# Nanobody mutations against bacterial single-stranded DNA-binding protein

Target, bacterial single-stranded DNA-binding protein: MRGYSKVIIMGNLTRDPELKYLPSGTAVTSFTVAVSRNYVLQSGEQREETSFFSVIVWGKQAENCNQFLKKGSPVFVDGRLRQRSWEDKDGQRRSVVEIVGFTVQFLGGRPSPEQEFEEQEEIPLPEEELPF

Starting nanobody, numbered sequentially: QVQLQESGGGLVQPGGSLRLSCAASGLELPLYDASWYRQAPGKERELVATTNAQTGSTQYADSVKGRFTISRDNAKNTVSLQMNSLKPEDTAVYYCNLYEATYVLEKEYWGQGTQVTVSS

Computed backbone of the complex, before any changes:
């Protein structure tokens, strides 16, 4: 059975993006988006909930994200979910769910003249370059 | 700058309880897996308990299952370890550990430790 996932979020970066280049020369950037919502309980009490989502992008979009986003930058992300699991150096099983960004729109009002909102082709992770 | 400060250690009789606390500053706790490790004199540091940042799932060393409970309070940026039914073999320095692996970087932080002594 073929699966499907779709994720759309809008929020602010919690810290500056982090970039590396794979052995192939492909850029990879990761960043975390804080997504807040305000709601009112039946009691009338107001609450704020903030969630944190890890986003990863490849290629030209990775370079653009790293160049133009910084801590606090507002962003819109359209992508899919991906899960990674591994065993760390202490034998502990680790897992993470992250968003693979197809489209990242910079909402801070200073668009790159060369920025294009393009769907990122899915790129297989390099097996030997992951630190986990 | 990131700082982890453990507290709540001390001397306790067998069968007693202690609650350790780890206050984190300079980071956003929800991004990190949180763990407690311990090191007894002459032994290697060992994992005691861990909780996953995203799912909240927990894992415990066999020697502490049913007696210890790890928890986190993201609003207070703290991680806690409730230790019940303490035994002399639980005597150790307990360390708070925060860990995150992104595709680009690994980040790991340790506290300075707090002493727990279980003896009569």

All structures and binding outcomes here are computer predictions, not measurements.

## CDR3 and CDR1 at the target's strands and loops

The first candidate carries Tyr99Glu, replacing a CDR3 ring that rests against target Trp86 and Arg94. It ranks far worse than the starting design, which remains the baseline until a candidate surpasses it. No reliable complex emerges, suggesting that a carboxylate cannot replace the ring's packing, even beside an arginine.

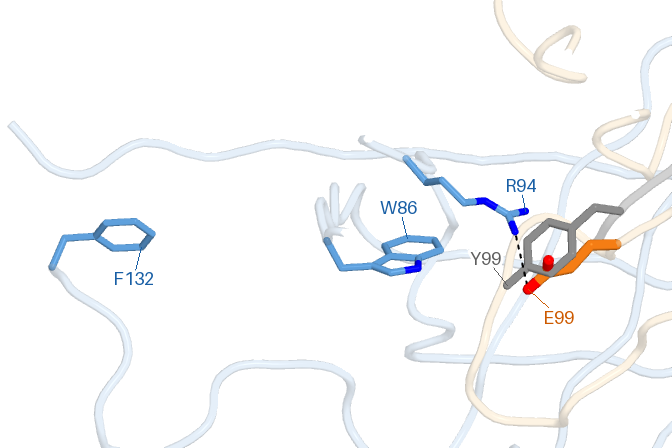
Tyr99Glu beside target Trp86 and Arg94, with the old side chain gray, the new one orange and target residues blue. These views use one predicted model apiece and draw its polar contacts as dashes; the text follows the consensus of the predictions, so the two can differ.

Tyr99Asp + Thr102Leu changes the same ring and a CDR3 threonine that only grazes the target, including Ser30 and Arg84. Predicted affinity falls sharply, and the binding mode becomes uncertain. Losing the ring could suffice, but the two effects are not separated.

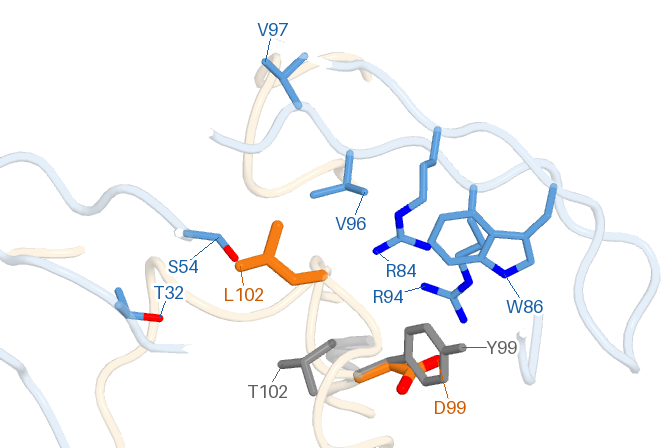
Tyr99Asp + Thr102Leu laid onto the earlier pose, near target Arg84, Trp86 and Arg94.

In CDR1, Pro30His replaces a proline lying against target Phe52. The mutation is predicted to weaken binding. Histidine keeps that contact and reaches target Thr14, but binder Leu31 loses Phe52 and binder Tyr103 loses target Arg82. Proline's rigidity may help position the loop.

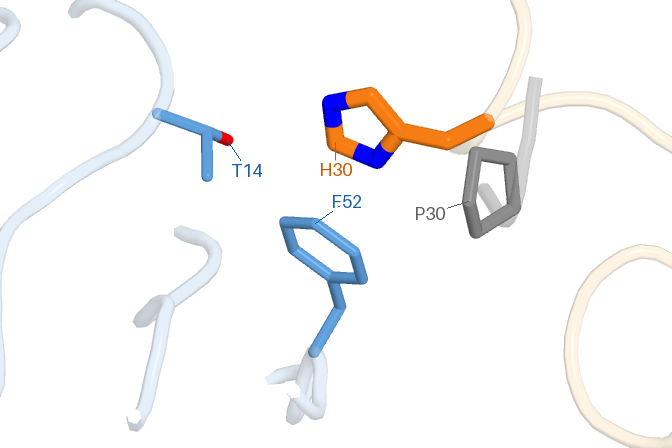
Pro30His with target Thr14 and Phe52.

Tyr99Phe removes only the hydroxyl from the ring facing target Trp86 and Arg94. It is predicted to be tolerated, ranking level with the baseline. Both contacts persist, so the hydroxyl appears dispensable, although binder Tyr103 loses target Arg84 and binder Glu108 loses its salt bridge to target Lys89.

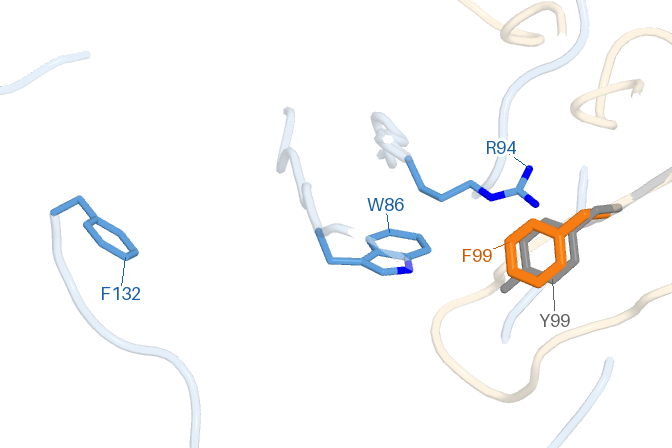
Tyr99Phe with target Trp86 and Arg94.

Thr102Ile + Tyr103Arg alters the lightly engaged threonine and a CDR3 tyrosine that contacts target Ile56, Arg82, Arg84 and Leu130, with hydrogen bonds to Arg82 and, through its backbone, Lys20. The pair ranks worse. Isoleucine meets target Ser54, while arginine lies against target Trp86 and near Arg84, where repulsion may contribute.

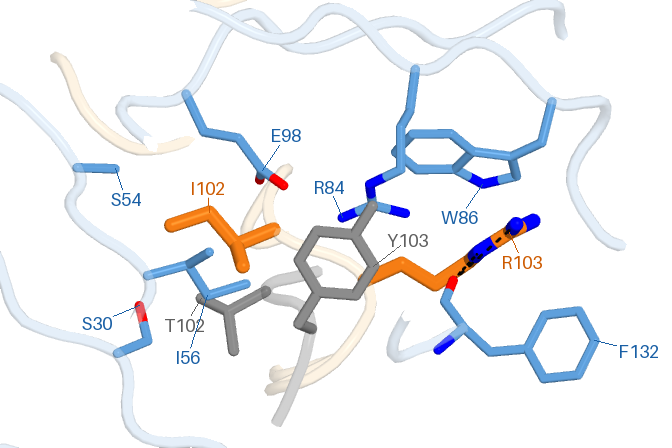
Thr102Ile + Tyr103Arg near target Ser54, Arg84 and Trp86, with the old binder laid onto the new pose.

Glu100Asn + Val104Ser changes two CDR3 residues: the glutamate forms a salt bridge with target Arg15, and the valine nestles among target Glu18, Leu19, Lys20 and Ser30. The combination is predicted to be highly damaging and yields no dependable pose. Lost charge, lost packing or both may be responsible.

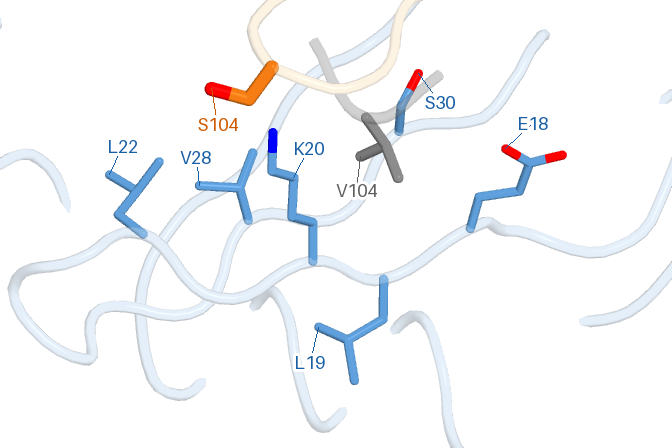
Val104Ser with target Glu18, Leu19, Lys20 and Ser30.

Tyr103Arg is next tested alone, replacing the ring beside target Ile56, Arg82 and Arg84. It is predicted to impair binding. The new side chain still touches Ile56 and Arg84 but brings positive charge close to both target arginines, and the backbone bond to target Lys20 disappears. Repulsion is a plausible cause.

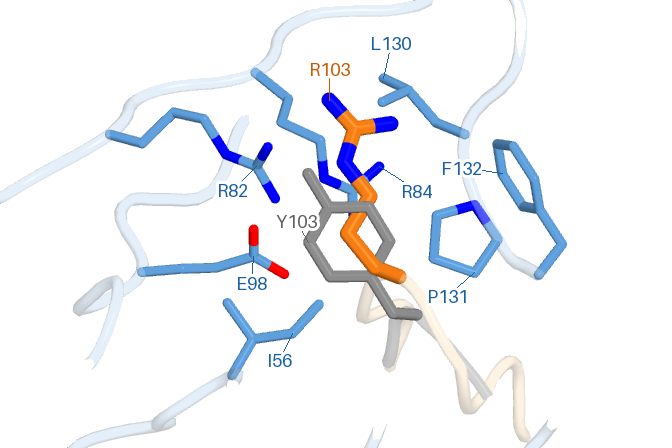
Tyr103Arg with target Ile56, Arg82 and Arg84.

Pro30Arg + Glu100Thr replaces the proline on target Phe52 and the glutamate paired with target Arg15. This candidate ranks much worse, with no convincing placement on the target. Neither mutation is isolated, though both make the binder more positive against an arginine-rich surface.

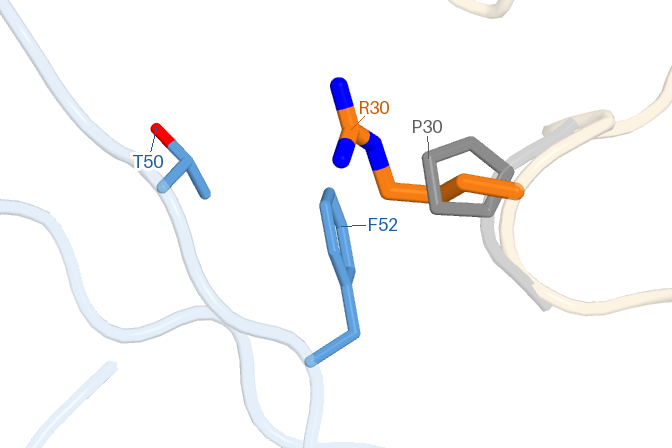
Pro30Arg with target Thr50 and Phe52.

Tyr99Leu puts an aliphatic side chain where the ring meets target Trp86 and Arg94. Predicted affinity falls. Leucine retains Arg94 but loses Trp86, and hydrogen bonds from binder Thr50 to target Gln92 and binder Tyr103 to target Lys20 vanish. Together, the variants at 99 suggest a need for an aromatic face rather than hydrophobicity alone.

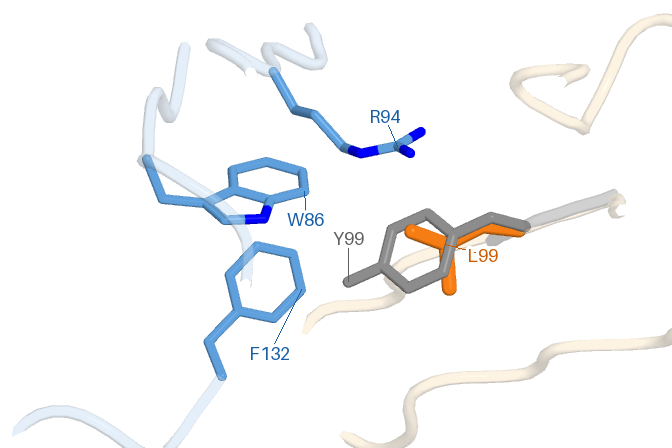
Tyr99Leu with target Trp86 and Arg94.

Glu100Ala truncates the side chain that pairs with target Arg15. The candidate ranks worse. Alanine makes no lasting target contact, consistent with a useful role for the salt bridge.

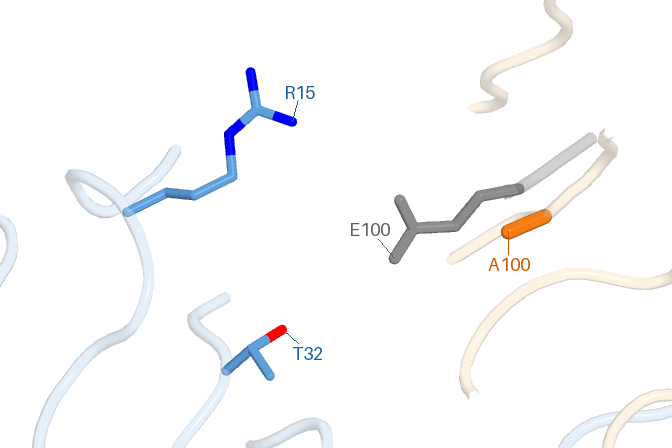
Glu100Ala with target Arg15 and Thr32.

Glu100Asp keeps the charge facing target Arg15 but shortens the side chain by one methylene. It is predicted to weaken binding severely, and no trustworthy complex forms. Charge alone is apparently insufficient and reach may matter, though the contacts do not explain why aspartate fares worse than alanine.

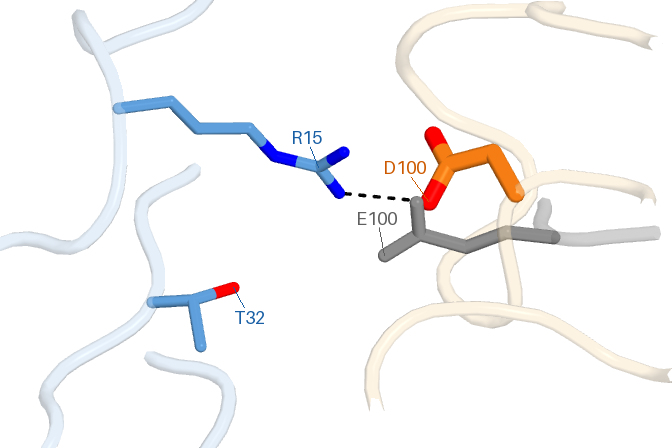
Glu100Asp with target Arg15 and Thr32.

Tyr103Leu exchanges the ring beside target Ile56, Arg82 and Arg84 for a branched hydrocarbon. Predicted affinity is essentially unchanged. Leucine contacts target Ile56 and Trp58, and its backbone bonds to target Lys20 and Glu98, which may offset the lost arginine contacts.

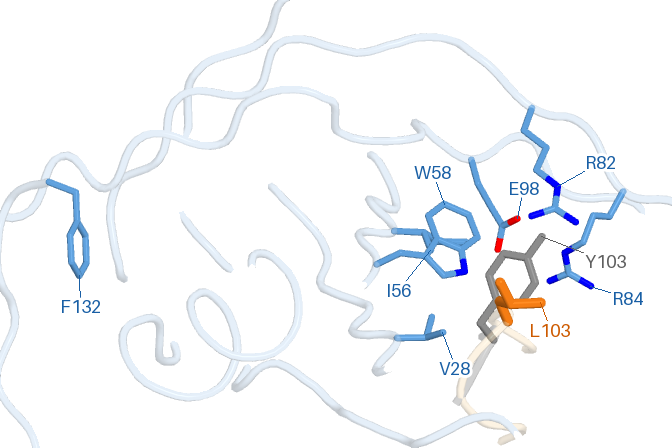
Tyr103Leu with target Ile56, Trp58, Arg82, Arg84 and Glu98.

Tyr103Ser places a small polar group at that same site. It too is predicted to be tolerated without gain, so the baseline keeps tyrosine. Serine retains target Ile56 and the backbone bond to Lys20, and hydrogen-bonds to target Arg84 and Glu98. This position seems to accept varied sizes more readily than positive charge.

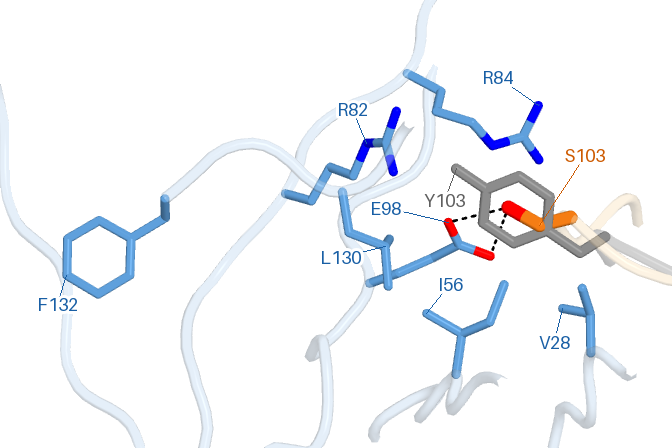
Tyr103Ser with target Ile56, Arg84 and Glu98.

Thr102Lys lengthens and charges a residue that only brushes target Arg15, Glu18, Ser30 and Arg84. Predicted affinity drops steeply, leaving the pose unresolved. Crowding or repulsion from the arginines could be responsible; a lightly contacting position need not have room to spare.

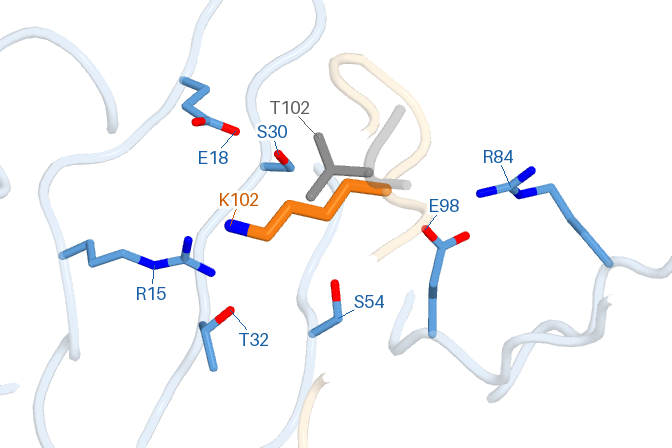
Thr102Lys with target Arg15, Glu18, Ser30 and Arg84.

Leu31Tyr + Ser35Asn enlarges two CDR1 residues, a leucine against target Thr32 and Phe52 and a serine at the edge of target Gln92. The pair ranks far worse and gives no credible binding mode. Added bulk may fit poorly, but at which position is unknown.

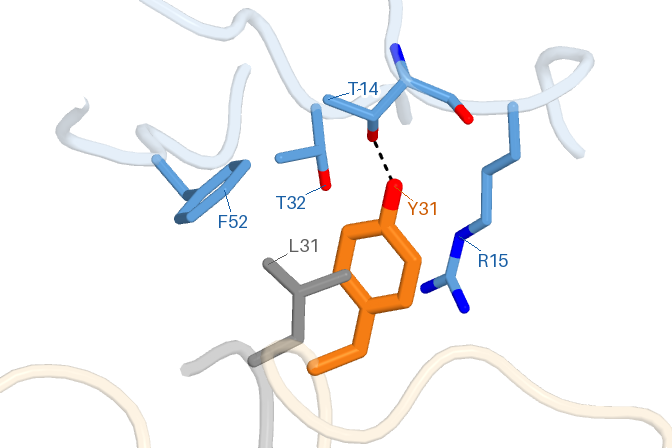
Leu31Tyr with target Thr32 and Phe52.

## CDR2 and CDR3 around target Gln92, Glu18 and Arg84

Asn52Phe + Lys107Arg replaces a CDR2 asparagine bonded to the backbone of target Ser95 and a CDR3 lysine that pairs with target Glu18 near Arg15. The combination is predicted to strengthen binding and becomes the baseline. Phenylalanine trades the hydrogen bond for packing on target Gln92. Arginine keeps the salt bridge and lies against Arg15 despite their like charges, while binder Thr102 gains a backbone bond to target Arg84. Added packing may explain the gain, but neither mutation can be credited alone.

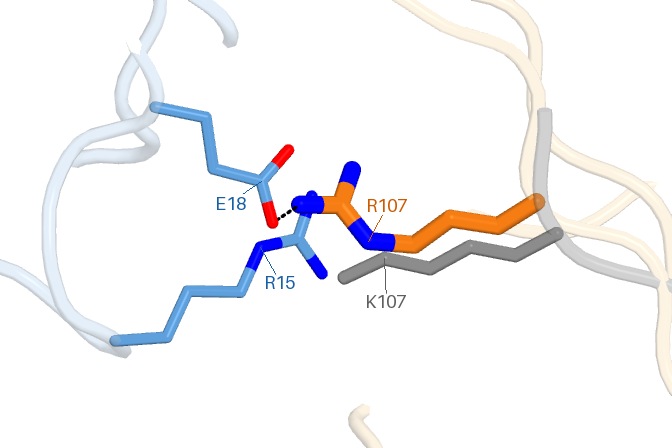
Lys107Arg with target Arg15 and Glu18.

On this baseline, Gln54Ile + Val104Tyr alters a CDR2 glutamine that contacts target Val96 and Val97 and bonds to the latter's backbone, plus the valine now enclosed by target residues 18–20 and 28–30. The pair is predicted to impair binding greatly and is dropped. Isoleucine cannot make the side-chain hydrogen bond and only skims the strand. Tyrosine instead contacts target Leu22, Val28 and Trp58, suggesting it is too large for valine's niche. Either change could account for the loss.

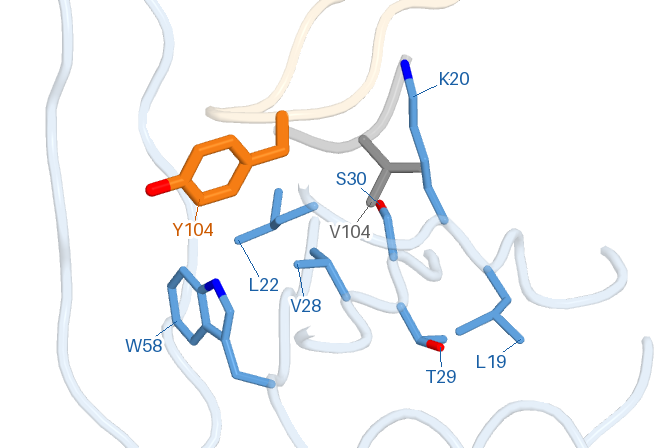
Val104Tyr with target Lys20, Leu22, Val28, Ser30 and Trp58.

Ala101Asp adds a carboxylate to a CDR3 residue that touches target Trp86 and bonds through its backbone to target Arg84. Predicted affinity rises, and the mutation is kept. Aspartate preserves both interactions and adds a salt bridge to Arg84, the likely source of the gain. Binder Thr102 exchanges its backbone bond to Arg84 for a hydrogen bond to target Ser30.

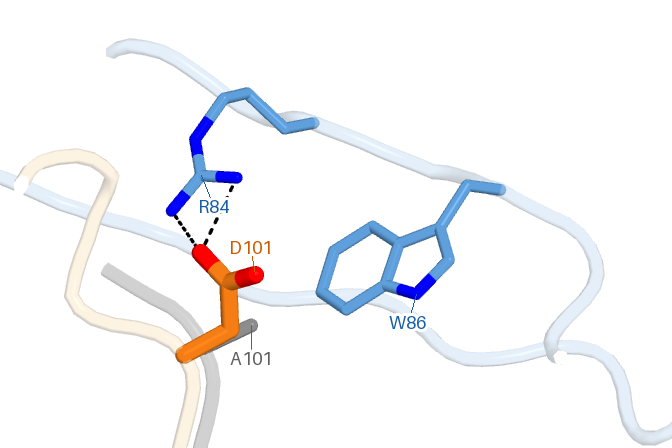
Ala101Asp with target Arg84 and Trp86.

## The resulting interface

The best design carries Asn52Phe + Ala101Asp + Lys107Arg. It ranks far better than the starting nanobody, and its interface is predicted with confidence.

Final sequence: QVQLQESGGGLVQPGGSLRLSCAASGLELPLYDASWYRQAPGKERELVATTFAQTGSTQYADSVKGRFTISRDNAKNTVSLQMNSLKPEDTAVYYCNLYEDTYVLEREYWGQGTQVTVSS

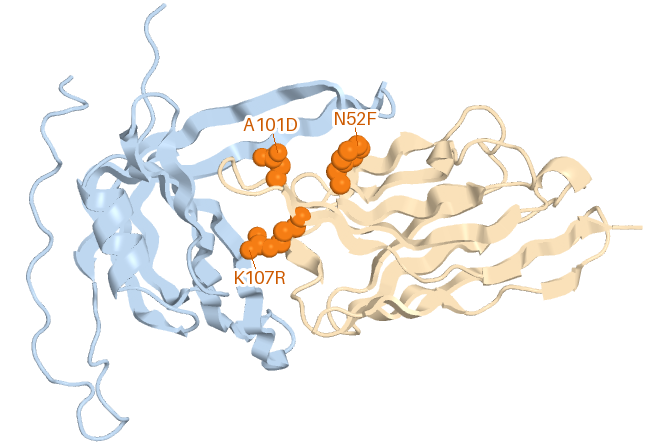
The whole final complex, with the target pale blue, the binder pale orange and side chains that differ from the start as orange spheres.

The predictions favor a CDR3 that combines close packing with precisely placed acids. Binder position 99 needs an aromatic ring against target Trp86 and Arg94, position 100 glutamate for target Arg15, and position 101 benefits from aspartate for target Arg84. Compact Thr102 and Val104 appear to suit their sites, though valine is only tested in double mutants. Position 103 accepts tyrosine, leucine or serine. Phe52 on target Gln92 and Arg107 by target Glu18 and Arg15 are favored as a pair.

Elsewhere, the modelled interface retains binder Pro30 and Leu31 on target Phe52, and binder Gln54 bonded to target Val97. Binder Asp33 and Glu108 pair with target Arg94 and Lys89, though neither is varied. The predictions argue against non-aromatic residues at binder position 99, shortening or neutralizing Glu100, histidine at 30, and positive charge at 102 or 103. Extra acidity is favored only where it can meet a basic partner without sacrificing existing contacts.